# Reading a minibinder's interface with an M10 metallopeptidase domain

The target was a peptidase M10 metallopeptidase domain-containing protein from an Acidobacteriota bacterium: MTLGAGRAEADGKAVIGQVRLYSPYATTVDRALKGARQRLARPGCQRVFSDFHDAAGRPLQEELERMGATGEEFLGELLFYDGSEGDRCLRGATLAYTFPGSRVVFVCAAEFARSARHDPFLTEAALIHESLHSLGLGENPPTSAAITARVMSRCRQ

The starting design was a helical minibinder of 71 residues: QLSPLQRKIYQLAKAVNNGSKKMTDQDKEDVKNEVGDGEEMKKLGDNLMKAEPPEEIAAVLLEILDALKKQ

This is the structural model for those sequences.
């Protein structure tokens, strides 16, 4: 159980993200989330929300504008749960998965933790990748790898 | 700490996501009836009734859990 209390909402722009993995990997995910948010504070990384579109063909950036949030704030609003027993984690080498439009991100905890040790940027990119799905981005097309590659291209710096 | 209802919802979401439980429409309706009809919760209940893939059902249940915790 986290000891952190929910934060008071400030000025309509406050976003509270919560890592809800009841496992030893929660700290690893929390660290990656903080790193991902730091990257999304940079304008170059923020452009990724204009590279992808929802099912209606609208750039994801327009959904962020409609809700009055930055991508960084939106990412901090998502809910992270352990998805390790789910079929998607068991089937493939994925770090996390999100149903389009959902605030819930399922984390494949062991694979995520392994990758965090060897390539922290990849885990941060995976969380940004999932936020695109939360804003309505589908997959296949584009492929998961193509989404990650674009995120990494925009957010490396 | 989770309340009994919150724990039930969490454990249901886990079971759905790992395949040990398949929710019927009646199961979904039972959840809707237990969690109440506030504006946010009504929308989540409608989403639960529409959800078909297990991962979507699990995600909606976890959004319901989050809404319960904020009450």
């Amino acid at each position: 159980m986290t000891l952190g209390a929910g934060r008071a909402e400030a000025d309509g722009k406050a976003v509270i993200g919560q890592v809800r993995l009841y496992s030893p990997y929660a700290t690893t995910v929390d660290r990656a989330l903080k790193g991902a948010r730091q990257r999304l504070a940079r304008p170059g990384c923020q452009r990724v929300f204009s590279d992808f579109h929802d099912a209606a063909g609208r750039p994801l950036q327009e959904e962020l504008e409609r809700m009055g949030a930055t991508g960084e704030e939106f990412l901090g609003e998502l809910l992270f749960y352990d998805g390790s027993e789910g079929d998607r984690c068991l089937r493939g080498a994925t770090l996390a998965y999100t149903f389009p439009g959902s605030r819930v991100v399922f984390v494949c905890a062991a694979e995520f933790a392994r990758s965090a040790r060897h390539d922290p940027f990849l885990t941060e990119a995976a969380l940004i990748h999932e936020s695109l799905h939360s804003l309505g981005l589908g997959e296949n097309p584009p492929t998961s790898a193509a989404i990650t590659a674009r995120v990494m291209s925009r957010c490396r710096q | 700490q989770l309340s009994p209802l919150q724990r039930k919802i969490y454990q249901l979401a886990k079971a759905v996501n790992n395949g040990s439980k398949k929710m019927t429409d009646q199961d979904k309706e039972d959840v809707k009836n237990e969690v109440g009809d506030g504006e946010e919760m009504k929308k989540l209940g409608d989403n639960l009734m529409k959800a078909e893939p297990p991962e979507e059902i699990a995600a909606v249940l976890l959004e319901i859990l989050d809404a319960l915790k904020k009450q």

The target's site included strand residues Leu79, Tyr81, Val104 and Phe106, loop residues Arg20, Glu85, Tyr97, Phe99 and Gly101 to Arg103, and helical Asp87 and Arg88. The binder faced it with helices 1 and 4.

All structures and binding changes here were computed, and none was measured in the lab. Each variant was compared with its parent sequence, the best design up to that point. Substitutions always refer to the binder.

## Glu63Asp + Lys69Asn

Relative to the parent sequence, Glu63Asp + Lys69Asn made the predicted interaction much weaker. On helix 4, Glu63 had hydrogen-bonded to the target's Arg103 backbone, which the shorter Asp only grazed. Asn69 removed a positive charge near the target's Arg20 but formed no lasting contact, and the binder's Ala59 lost touch with target Val104. Neither substitution can be blamed alone.

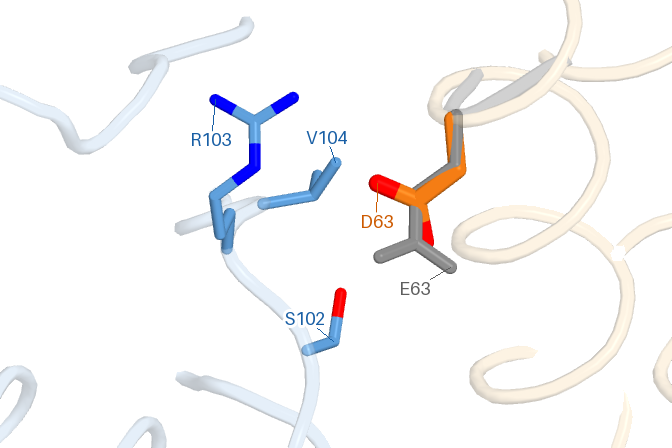
Glu63Asp beside target Ser102, Arg103 and Val104, with the old binder overlaid on the new pose, the old side chain gray, the new one orange and target residues blue. Here and below, any dashes link polar atoms that lie close in one sampled model; only those that persist from model to model count as bonds in the text.

## Leu65Ala

The modelled interface after Leu65Ala was less stable. Leu65, on helix 4, had only brushed the target's Tyr81, and Ala lost even that. So light a contact explains little, though the leucine may also have supported the binder's fold.

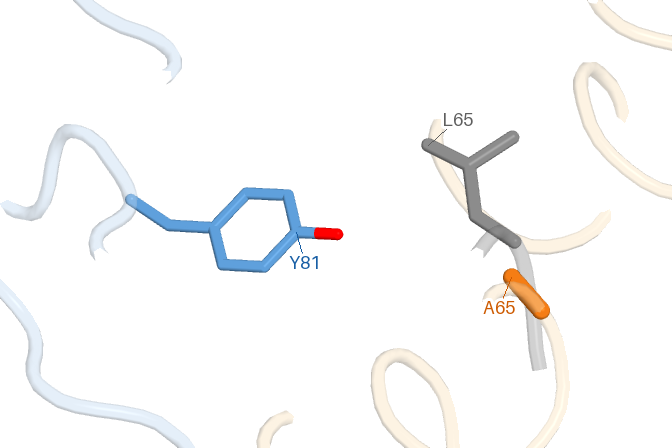
Leu65Ala near target Tyr81.

## Asp66Ser

Next came Asp66Ser, which was predicted to hurt binding badly. From helix 4, Asp66 had formed salt bridges with the target's Arg20 and Arg103. Ser kept the contact with target Leu79 but lost both bridges, and the binder moved, separating its Tyr10 from target Tyr81. A small neutral side chain was probably a poor partner for the two arginines.

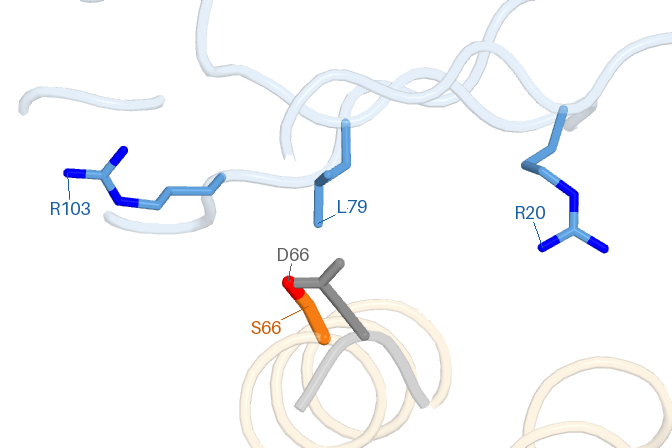
Asp66Ser with target Arg20, Leu79 and Arg103.

## Glu55Ala

Glu55Ala left the predicted interaction about as strong as the parent's. This helix 4 position traded a salt bridge with the target's Arg88 for contact with its Phe99, while the binder's Asn17 lost a hydrogen bond to target Tyr97. The new nonpolar contact may have offset those losses. Glu55 stayed.

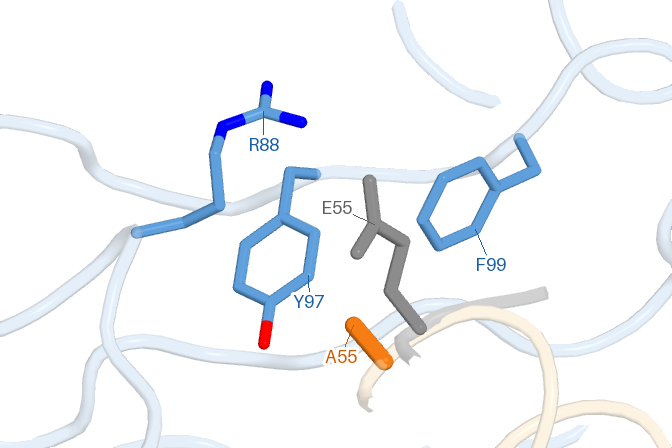
Glu55Ala with target Arg88, Tyr97 and Phe99.

## Asn17His

With Asn17His, the computed interface was more stable. Asn17, on helix 1, had hydrogen-bonded to the target's Tyr97 and rested against Phe106. His kept both contacts and also reached the target's Tyr81 and Gly83, plausibly because its ring offers more surface while remaining polar. The binder's Glu55 gained contact with target Tyr97 and a hydrogen bond to the Asp87 backbone. This variant became the parent.

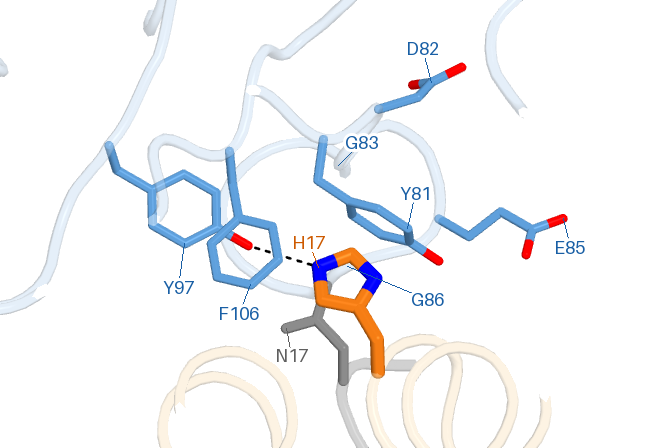
Asn17His among target Tyr81, Gly83, Tyr97 and Phe106.

## His17Leu + Leu62Gln

His17Leu + Leu62Gln was expected to hurt binding severely. The complex could not be modelled reliably, so the new contacts are unknown. Leu cannot make histidine's hydrogen bond to the target's Tyr97, and Gln put a polar group where helix 4 had met the target's Tyr81, Val104 and Phe106. Either could have mattered.

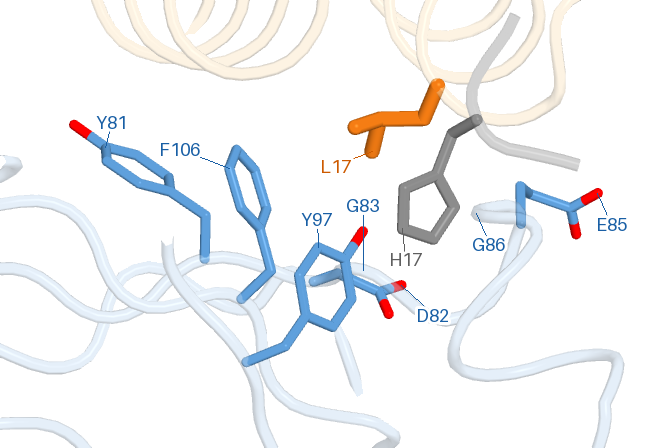
His17Leu with target Tyr81, Gly83, Tyr97 and Phe106.

## Val16Thr + Met41Phe

Compared with the parent, Val16Thr + Met41Phe strengthened the predicted interaction. Neither position 16 on helix 1 nor position 41 on helix 3 held a persistent target contact before or after, so contacts do not explain the gain. An effect on the binder's own fold is possible. Both were carried forward, their separate contributions unknown.

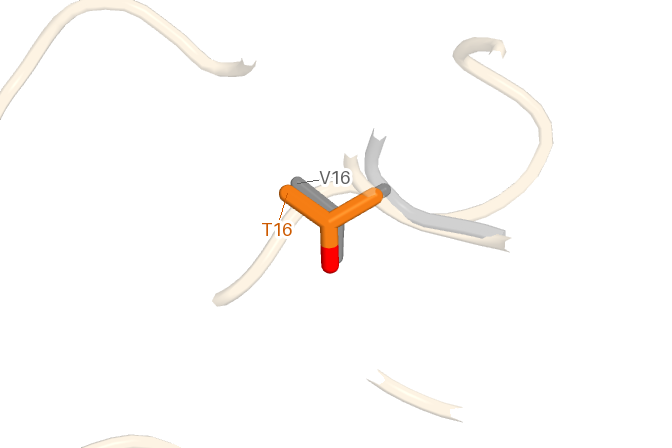
Val16Thr, with no target residue near enough to draw.

## Asn47Lys

The modelled interface gained stability with Asn47Lys. Asn47, on helix 3, had not engaged the target, whereas Lys hydrogen-bonded to the backbone of the target's Gly101. Its long, flexible side chain probably supplied the reach needed to place a donor at that loop. Lys47 joined the parent sequence.

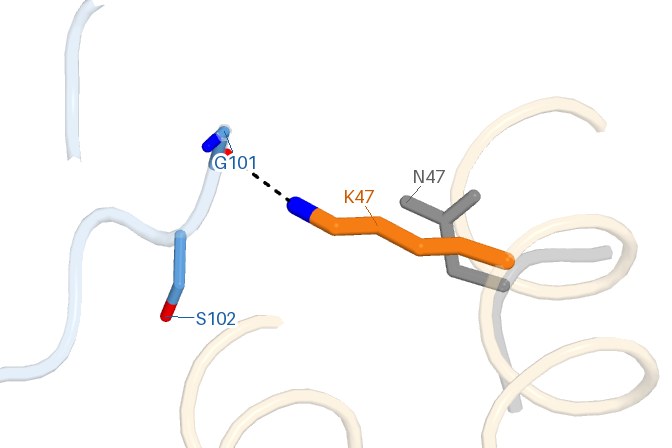
Asn47Lys beside target Gly101 and Ser102.

## Lys47Leu

At the same position, Lys47Leu was predicted to hurt binding. Leu has no side-chain donor, and the bond to the target's Gly101 disappeared. The binder also repositioned, and its Glu63 let go of the target's Arg103 backbone. Together with Asn, this suggested that position 47 needed both length and a polar tip.

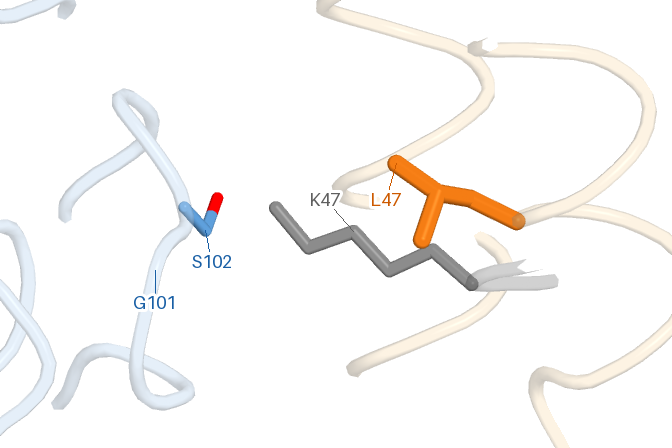
Lys47Leu beside target Gly101 and Ser102.

## Leu62Val

Leu62Val made the computed interaction far weaker than the parent's. Leu62 had spanned the target's Tyr81, Val104 and Phe106, but the shorter Val missed Phe106. The binder settled differently, losing the bonds from its Lys47 and Glu55 to the target's Gly101 and Asp87 backbones. Being hydrophobic was apparently insufficient without the reach to cover this patch.

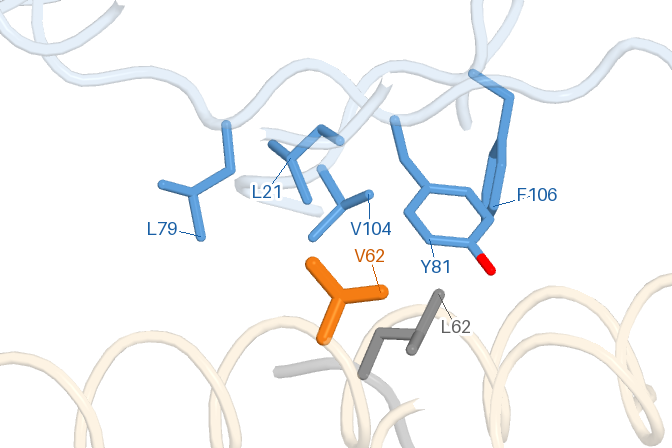
Leu62Val against target Tyr81, Val104 and Phe106.

## Glu55Arg + Glu56Asp

After Glu55Arg + Glu56Asp, the predicted interface was much less stable. Glu55 had hydrogen-bonded to the backbone of the target's Asp87 and Arg88. Arg lost those bonds and brought a positive charge near Arg88, and the binder moved. Asp56 kept its predecessor's contact with target Phe99. Repulsion is a reasonable suspect, although the two substitutions were not separated.

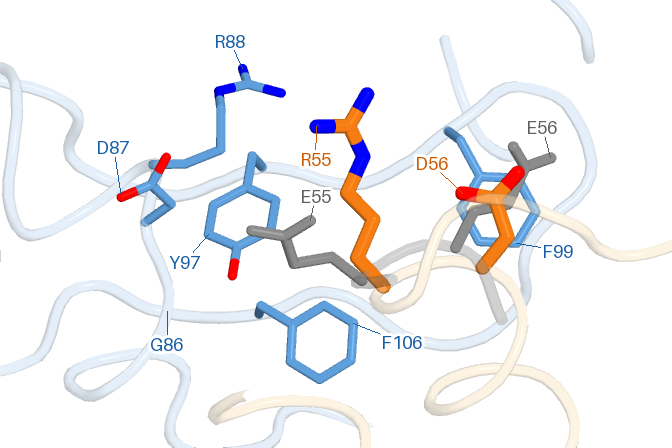
Glu55Arg + Glu56Asp with target Asp87, Arg88, Tyr97 and Phe99.

## Ala58Val

Ala58Val was expected to damage binding considerably. Ala58, on helix 4, had just skimmed the target's Phe106, while Val pressed against both Phe106 and Tyr81. The binder was displaced: its His17 lost target Tyr97 and Phe106, and its Asn18 lost a hydrogen bond to target Glu85. The extra bulk seems to have cost helix 1 its fit, despite new contacts elsewhere.

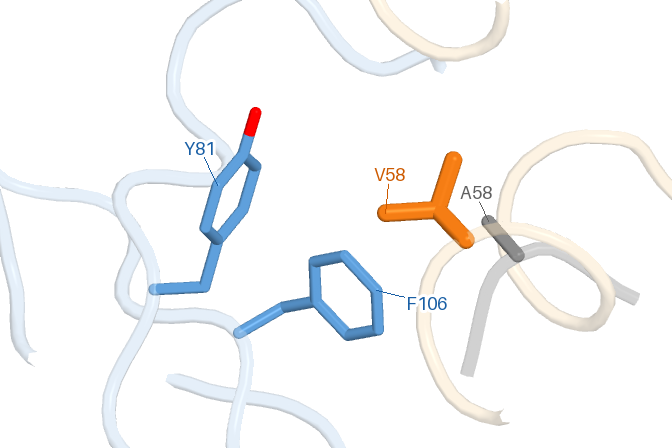
Ala58Val against target Tyr81 and Phe106.

## Tyr10Phe + Glu63Asp

Against the parent sequence, Tyr10Phe + Glu63Asp weakened the predicted interaction. Like Tyr, Phe10 on helix 1 stayed marginal to the interface. This time Asp63 kept the bond to the target's Arg103 backbone and added one to Ser102. However, the binder moved, its Lys47 losing target Gly101 and its Ala59 losing target Phe106. Both variants containing Asp63 fared worse, but neither isolated it.

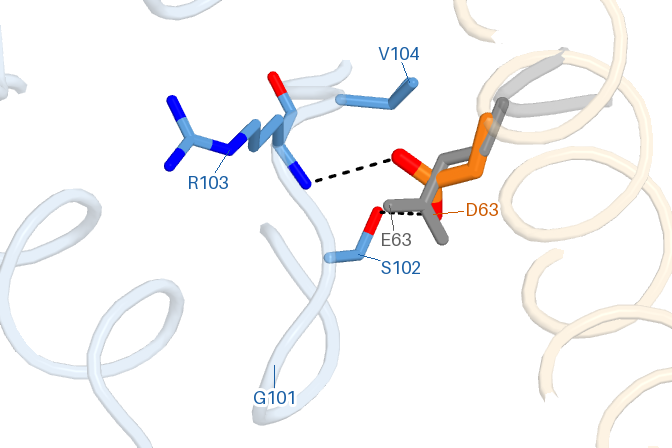
Glu63Asp with target Gly101, Ser102, Arg103 and Val104.

## Ala59Lys

The interface with Ala59Lys was computed to be far less stable, and no trustworthy bound arrangement emerged. Ala59, on helix 4, had nestled against the target's Val104 and Phe106. A long, charged side chain probably could not be accommodated in that close, nonpolar space.

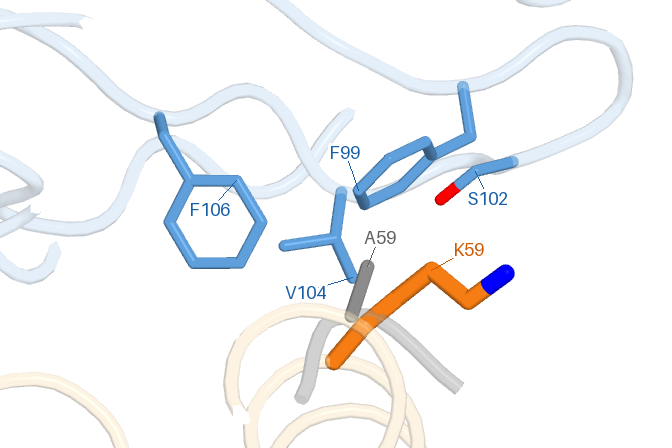
Ala59Lys near target Phe99, Val104 and Phe106.

## Glu55Met

Glu55Met hurt predicted binding greatly. Met lay against the target's Tyr97, Phe99 and Phe106 but gave up the backbone bonds to Asp87 and Arg88. The binder repositioned, gaining salt bridges to target Arg20 and Arg103 while losing backbone bonds to Gly101 and Arg103. Ala had been tolerated here in an earlier parent, so either methionine's bulk was disruptive or glutamate had become more important since.

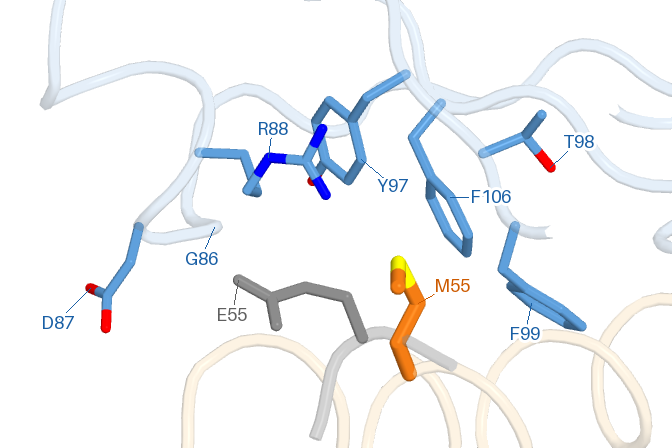
Glu55Met among target Asp87, Arg88, Tyr97, Phe99 and Phe106.

## Leu62Phe + Asp66Tyr

Leu62Phe + Asp66Tyr gave a weaker modelled interaction than the parent did. Phe62 retained the target's Tyr81 and Phe106 but lost Val104. Asp66, whose only steady partner in this parent was target Leu79, became a Tyr that also lay against Arg20. The binder's Glu63 lost its bond to the target's Arg103 backbone. The rings may have fitted less well, though their effects cannot be untangled.

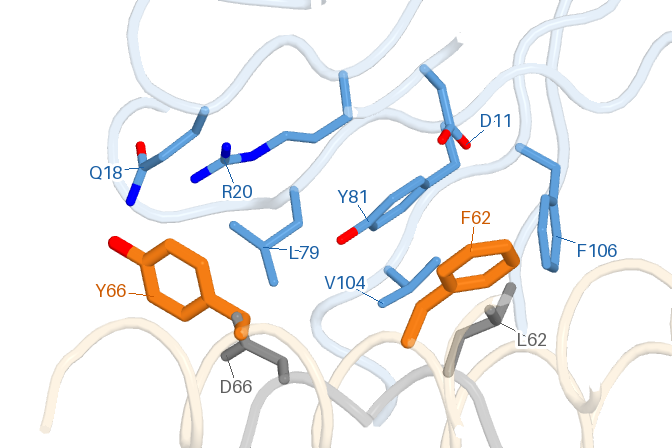
Leu62Phe + Asp66Tyr with target Arg20, Leu79, Tyr81, Val104 and Phe106.

## Ala59Val

Following Ala59Val, the predicted interface was much less stable. Val kept alanine's contacts with the target's Val104 and Phe106 and added Phe99, so lost contacts do not explain the drop. Crowding would fit both this result and that for Lys, and β-branched valine also suits a helix less well than alanine.

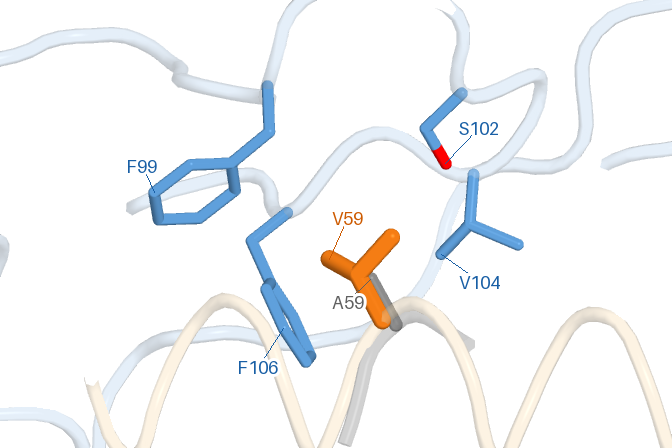
Ala59Val against target Phe99, Val104 and Phe106.

## The resulting design

The best design overall carried Val16Thr + Asn17His + Met41Phe + Asn47Lys. It was predicted to bind far better than the starting design, with a confidently modelled interface.

Its sequence was: QLSPLQRKIYQLAKATHNGSKKMTDQDKEDVKNEVGDGEEFKKLGDKLMKAEPPEEIAAVLLEILDALKKQ

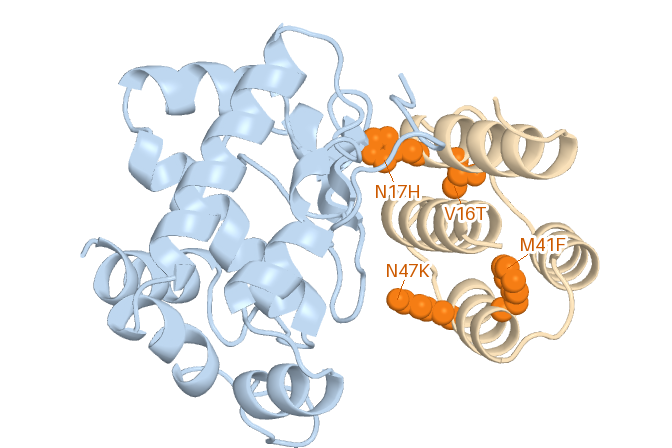
The whole final complex, with the target pale blue, the binder pale orange and side chains that differ from the start as orange spheres.

## What this target wants

The predictions favored a close fit between helix 4 and the target's Tyr81, Val104 and Phe106. On the binder, that meant leucine at 62 to span the patch, small alanines at 58 and 59, and leucine retained at 65.

Around this core, they favored polar side chains able to reach specific target partners: His17 for Tyr97 and Lys47 for the Gly101 backbone. The best design also used Asn18 for Glu85, Glu55 for the Asp87 and Arg88 backbone, and Glu63 for the Arg103 backbone. Aspartate was preferred to serine at 66, although its initial salt bridges did not persist. Thr16 and Phe41 helped as a pair without directly engaging the target.

The predictions argued against extra bulk at 58 or 59, shortening 62, leucine at 47, and methionine or, less certainly, arginine at 55. Added nonpolar contact was a poor guide by itself, since several variants gained it while losing hydrogen bonds elsewhere.